# Shaping a minibinder for a Gfa-like protein

The target is a Gfa-like protein from Hyphomicrobium, or possibly one domain of it. Its site combines strands carrying nonpolar side chains, loops with scattered charges, and a proline-rich C-terminal tail.

Target sequence: MADIFASGGCLCGAVTFTVAAPPTVMSQCCCTDCQHISGAGHLSIARFKRGDLEVSGQPKTHSMKADSGNAMTRYFCPDCGSRLFSETTGRPGIIGIVAGAFDDNSWFKPDMVIFKSSQPVWDITSCDVPGYETMPPPT

The binder is a helical protein of 89 residues.

Starting sequence: ETLFQRILKLAERLRKEGKSRAEIGERLAELVYSAGGSELTPDRFLDALMYALGFVDDDEAYERAQELARALEEGKLSYEEVVRVFAEQ

Co-folded model of the target and the binder:
Amino acid sequence: MADIFASGGCLCGAVTFTVAAPPTVMSQCCCTDCQHISGAGHLSIARFKRGDLEVSGQPKTHSMKADSGNAMTRYFCPDCGSRLFSETTGRPGIIGIVAGAFDDNSWFKPDMVIFKSSQPVWDITSCDVPGYETMPPPT
Amino acid sequence: ETLFQRILKLAERLRKEGKSRAEIGERLAELVYSAGGSELTPDRFLDALMYALGFVDDDEAYERAQELARALEEGKLSYEEVVRVFAEQ
């Protein structure tokens, strides 16, 4: 019997999922794409190894290329529109899951906040964690 | 504050001071050694290093990080050795 760390799904229940292990990173992203996706001032997202994710149902996808040339693919429920997962070719084998999709997300504790330069003045994110105007820059 | 956060904060401070990746790597190795290293799983540790050293959206660096995470998990390298290896280009 496989152990699970957490489970969740879309609003209507047509797409559900489990993850077998804890996330490798948790963040809040304030970039304008994340604002458009979430409908809020930021997106709270936890990243997992793709192999730990099991999905039931048929999410729909939308893909776009970033300026880096990497493809970003976002998954959502076609019936209710709930946003669920994301992945990028820049992090092969990693799947991001929006924190709000989990049935119990009390374990979600951001490691960092990114793209704070785009954060709306009316928005609030985690305090006392590393914050970046955009992304951590190269050294 | 978590070790993950401490790694990110130290790297950002040193970067703003103009330190090289090698110098940042040595300081991160000292931090990790003194903190015991084992607080983070190998995968979380390598993700922290990826962000601390600015390798986001770099699939080759990510693949190297995954290899180092396995070496750390198998006991072939210590956490501080992993920091030093990863900080090298």

All structures and effects on binding described here come from computation rather than measurement. Each design makes one or two replacements in the baseline, the best binder so far, and is compared with it.

## Facing the target's strands and loops

Problem. What follows from changing phenylalanine 4 to leucine in helix 1 and arginine 44 to tyrosine in helix 3?

Solution. The design ranks lower. In the baseline, binder Phe4 packs against target Asp111, while binder Arg44 forms a salt bridge with that aspartate and hydrogen-bonds to target Thr24's backbone. Tyrosine cannot supply the charge, but no reliable pose emerges, and neither replacement can be blamed alone.

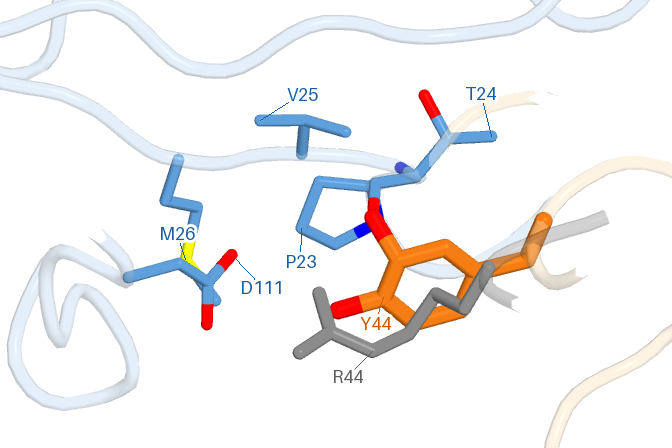
Arginine 44 to tyrosine near target Thr24 and Asp111, with the old side chain gray, the new one orange and target residues blue. In every panel, a dashed line is a polar contact in that particular model; the text goes by what most predictions agree on, which may be fewer bonds.

Problem. How does changing aspartate 59 to lysine, in helix 4, fare?

Solution. It is expected to enhance affinity and becomes the baseline. Both side chains lie against target Gly90 and Pro92, and binder Tyr51 actually loses contact with target Arg91, so the contacts do not explain the gain.

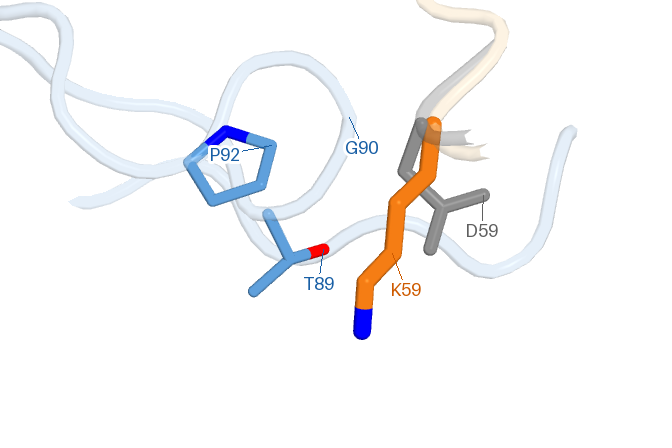
Aspartate 59 to lysine beside target Gly90 and Pro92.

Problem. What happens when helix 3 changes tyrosine 51 to tryptophan and leucine 53 to phenylalanine?

Solution. The pair comes out ahead in the prediction, and both are kept. Binder Trp51 gives up tyrosine's contacts with target Val25 and Arg47, retains Met112 and Pro136, and adds Ile114 and Met135. Binder Phe53 keeps a backbone hydrogen bond to target Thr139 and now also rests against it. Larger rings plausibly cover this mostly nonpolar surface better, though their separate contributions are unknown.

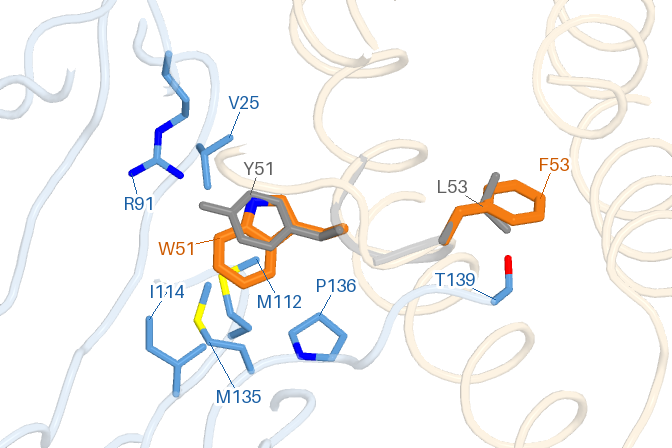
Tyrosine 51 to tryptophan and leucine 53 to phenylalanine, with target Met112, Ile114, Met135 and Thr139.

## Along helix 1

Problem. What does changing phenylalanine 4 to tyrosine do?

Solution. This design ranks far lower. The ring still meets target Asp111 and Met112 but leaves Val25, and binder Asp47 loses its hydrogen bond to target Thr24. The added hydroxyl may fit poorly in this partly nonpolar spot.

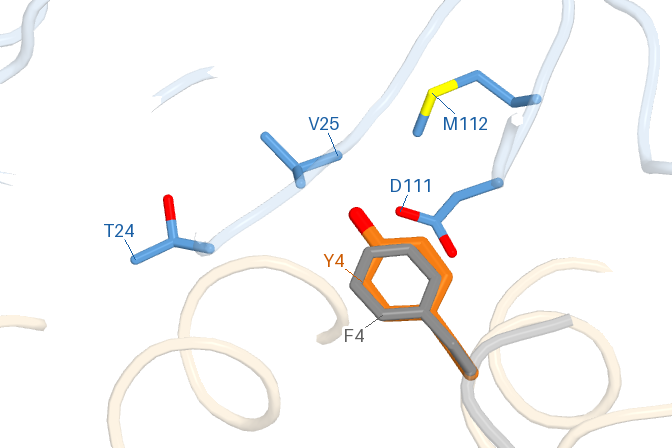
Phenylalanine 4 to tyrosine among target Val25, Asp111 and Met112.

Problem. How does glutamine 5 to lysine compare?

Solution. It is inferior by the score. Contact shifts from target Pro130 to Val129, suggesting that neutral glutamine sits better against the proline ring.

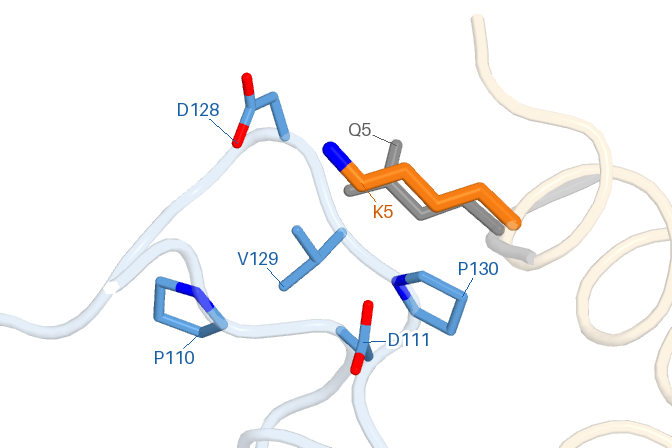
Glutamine 5 to lysine near target Val129 and Pro130.

Problem. What is the effect of arginine 15 to phenylalanine?

Solution. The replacement is expected to reduce affinity greatly. Phenylalanine still touches target Pro137 but cannot make arginine's hydrogen bond to its backbone. Both this position and binder Phe53 lose contacts with target Thr139, which suggests a looser hold on the tail.

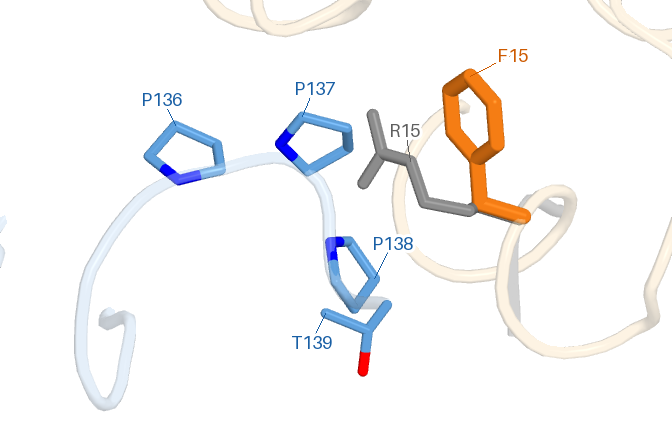
Arginine 15 to phenylalanine beside target Pro137 and Thr139.

Problem. Where does leucine 8 to lysine rank?

Solution. It falls far behind in the prediction, with no trustworthy placement on the target. Leucine nestles against target Met112 and Pro130, where burying a charge would probably be costly.

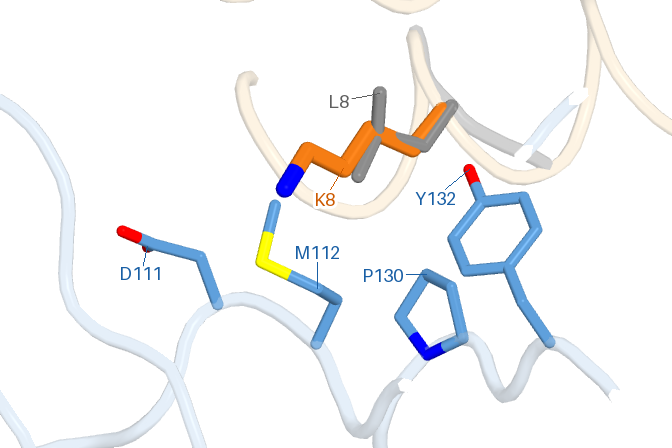
Leucine 8 to lysine, overlaid on the earlier design's pose, with target Met112 and Pro130.

## The loop after helix 3 and the surrounding helices

Problem. What comes of changing glycine 54 to methionine in this loop?

Solution. The design is far inferior by the score. Glycine only grazes target Pro136, Pro137 and Pro138, and the variant's pose is uncertain. Methionine may lack room, or the loop may need glycine's backbone freedom.

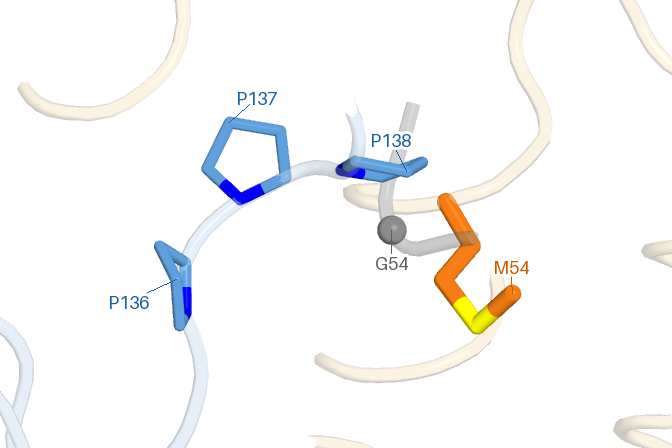
Glycine 54 to methionine beside target Pro136, Pro137 and Pro138.

Problem. How do phenylalanine 4 to isoleucine in helix 1 and arginine 70 to tyrosine in helix 4 fare together?

Solution. They rank much lower. Binder Ile4 keeps target Asp111 but loses Val25 and Met112. Binder Tyr70 removes a like charge near target Lys49 without forming a steady contact. Binder Arg44 and Tyr62 also lose contacts, with target Thr24 and Ile94 respectively. Lost packing may outweigh any relief of repulsion, but neither replacement is tested alone.

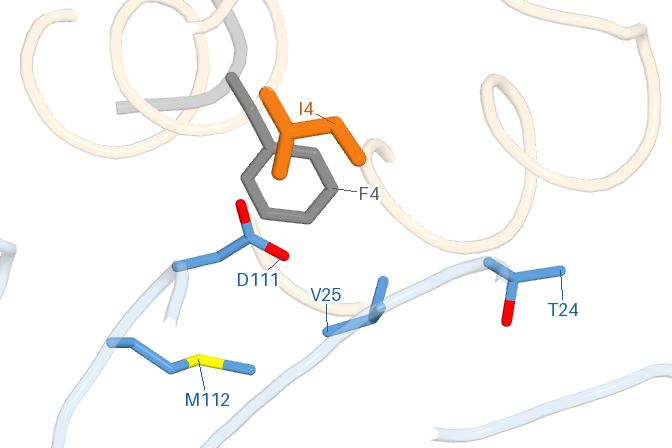
Phenylalanine 4 to isoleucine among target Val25, Asp111 and Met112.

Problem. Back in the loop, what does aspartate 57 to isoleucine do?

Solution. Predicted affinity drops sharply. Aspartate forms a salt bridge with target Arg91 and, through its backbone, a hydrogen bond to target Asn70. The variant cannot be placed confidently, perhaps because isoleucine offers the arginine no countercharge.

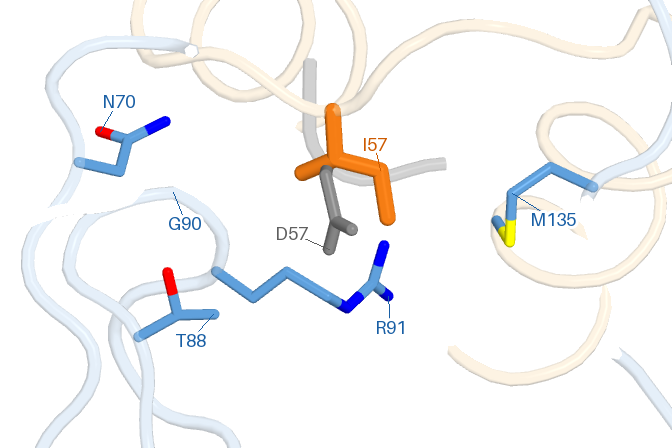
Aspartate 57 to isoleucine near target Asn70 and Arg91.

Problem. What follows from arginine 21 to glutamate in helix 2?

Solution. This design comes out far behind in the prediction and finds no dependable pose. Arginine hydrogen-bonds to the backbone of target Thr139. Glutamate cannot donate that bond and might be repelled by the chain's terminal carboxylate.

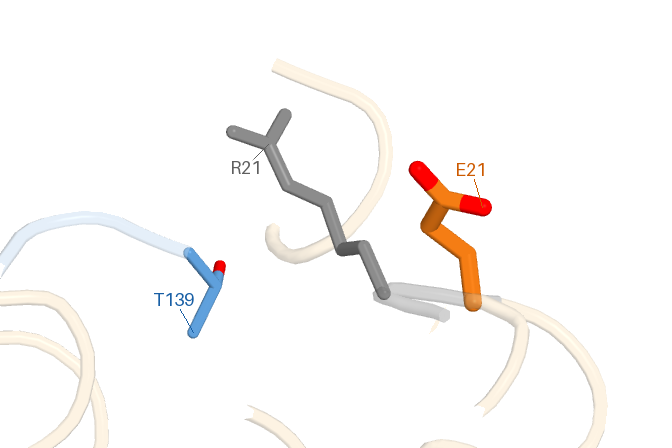
Arginine 21 to glutamate, overlaid on the earlier design's pose, with target Thr139.

Problem. How does arginine 15 to tyrosine, in helix 1, compare with the baseline?

Solution. It ranks lower. Tyrosine lies against target Pro137 and Pro138, and binder Lys59 gains a backbone hydrogen bond to target Gly90. As with phenylalanine, however, arginine's hydrogen bond disappears and binder Phe53 loses contacts with target Thr139. Neither ring seems to secure the tail as arginine does.

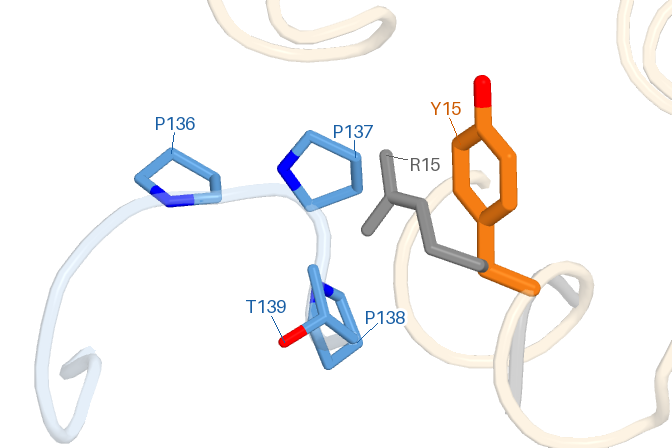
Arginine 15 to tyrosine beside target Pro137, Pro138 and Thr139.

Problem. What happens on changing aspartate 57 to glycine in the loop?

Solution. A large reduction in affinity is expected, and the pose is unresolved. Since both isoleucine and glycine fare badly, losing the salt bridge to target Arg91 is a likelier cause than crowding.

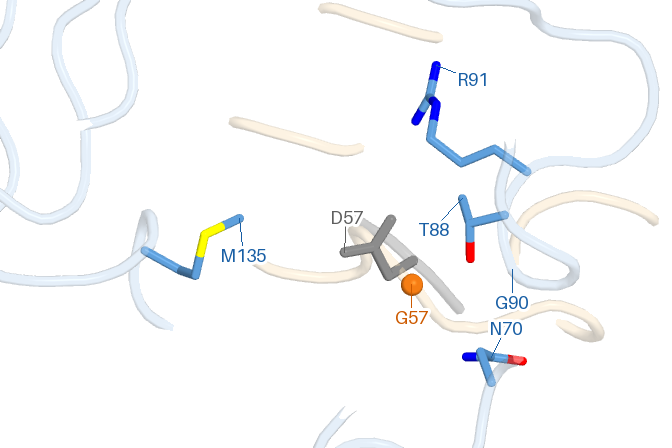
Aspartate 57 to glycine near target Asn70 and Arg91.

## The aspartates of helix 3

Problem. What does aspartate 43 to methionine do?

Solution. The design is inferior by the score. A salt bridge with target Lys49 gives way to packing against target Thr24, apparently too little compensation for the charge pair.

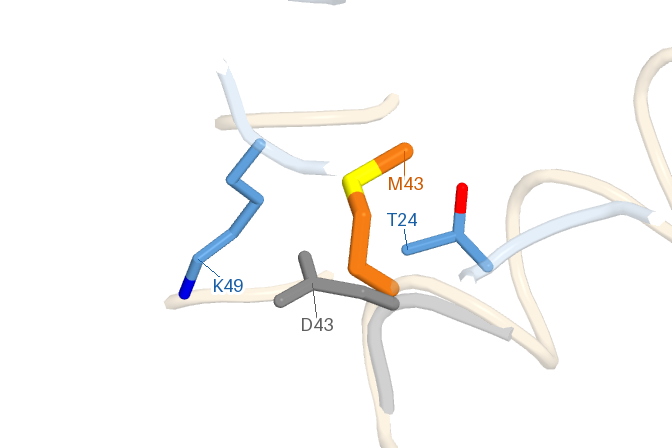
Aspartate 43 to methionine with target Thr24 and Lys49.

Problem. How does aspartate 47 to histidine fare alongside glutamine 5 to tryptophan in helix 1?

Solution. The combination ranks far lower and yields no convincing complex. In the baseline, binder Asp47 hydrogen-bonds to target Thr24 and touches Val25, while binder Gln5 meets target Pro130. Either larger side chain could disturb the fit.

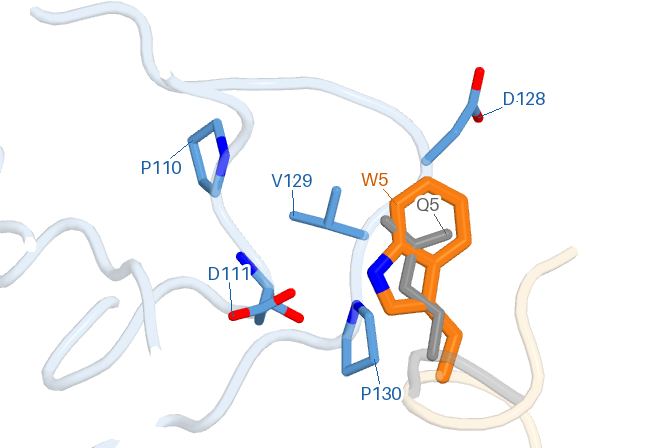
Glutamine 5 to tryptophan near target Val129 and Pro130.

Problem. What about aspartate 47 to leucine alone?

Solution. It trails far behind in the prediction, again without a settled pose. Leucine is roughly aspartate's shape but nonpolar, so the missing charge or hydrogen bond to target Thr24 probably matters.

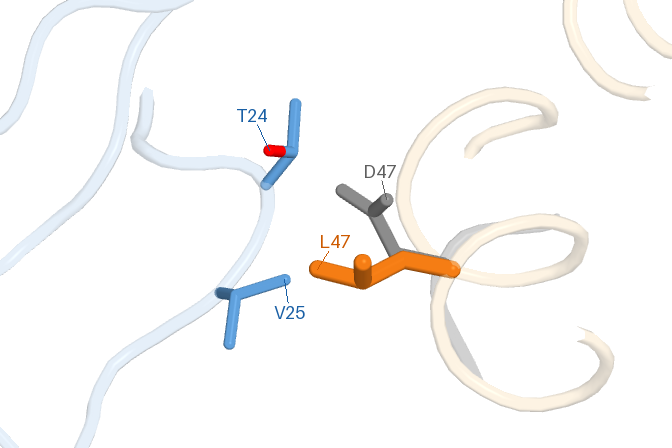
Aspartate 47 to leucine, overlaid on the earlier design's pose, with target Thr24 and Val25.

## The rim of the interface

Problem. What results from glutamate 63 to methionine in helix 4?

Solution. It is expected to reduce affinity. Either side chain merely brushes target Pro92, but binder Asp57 loses its salt bridge with target Arg91, so the cost may be indirect.

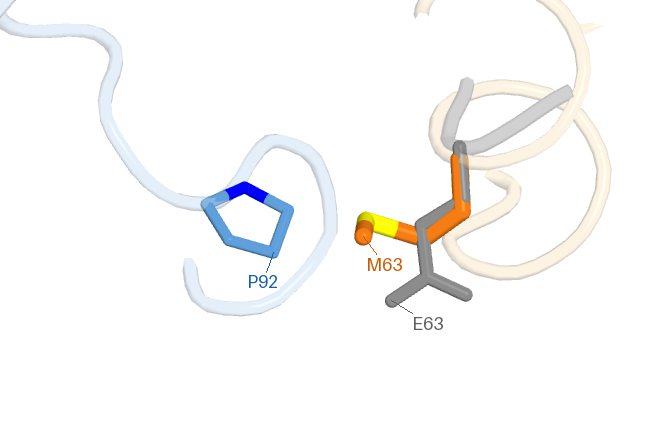
Glutamate 63 to methionine near target Pro92.

Problem. What results from glutamate 12 to methionine in helix 1?

Solution. This design is superior by the score and is kept. Glutamate scarcely reaches target Tyr132, whereas methionine packs against it, plausibly because a flexible nonpolar chain suits an aromatic ring. Binder Arg21 and Phe53 gain contacts with target Thr139, although binder Phe4 leaves target Met112.

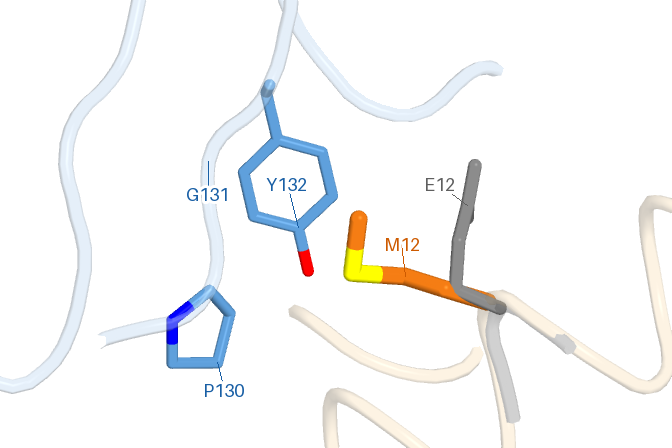
Glutamate 12 to methionine beside target Pro130, Gly131 and Tyr132.

## The whole interface

The best design ranks far higher than the start. It carries glutamate 12 to methionine, tyrosine 51 to tryptophan, leucine 53 to phenylalanine and aspartate 59 to lysine.

Final sequence: ETLFQRILKLAMRLRKEGKSRAEIGERLAELVYSAGGSELTPDRFLDALMWAFGFVDDKEAYERAQELARALEEGKLSYEEVVRVFAEQ

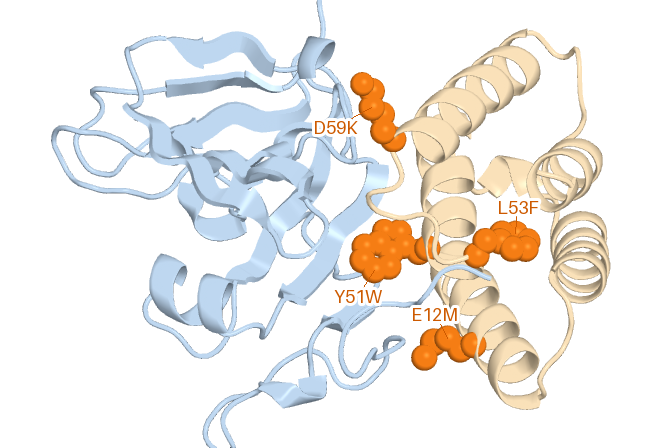
The final complex, with the target pale blue, the binder pale orange and side chains that differ from the start as orange spheres.

The predictions favor a nonpolar center: binder Phe4 against target Val25, Leu8 against target Met112 and Pro130, and Met12 against target Tyr132. They also favor large aromatics at binder positions 51 and 53, tested only together, with tryptophan spanning target Met112, Ile114 and the tail.

Around that center, they favor polar partners. Binder Arg15 and Arg21 hydrogen-bond to the tail, while binder Asp43, Asp47 and Asp57 meet target Lys49, Thr24 and Arg91 respectively. Binder Arg44 pairs with target Asp111, though its importance is not isolated. Elsewhere in the binder, Gln5, Gly54, Lys59 and Glu63 outrank the alternatives tried.

The predictions disfavor charge at binder position 8, a hydroxyl on Phe4, bulk at position 54, and trading an established salt bridge or the arginines' hydrogen bonds for nonpolar contact. At the rim, added nonpolar surface is favored only where it reaches a partner.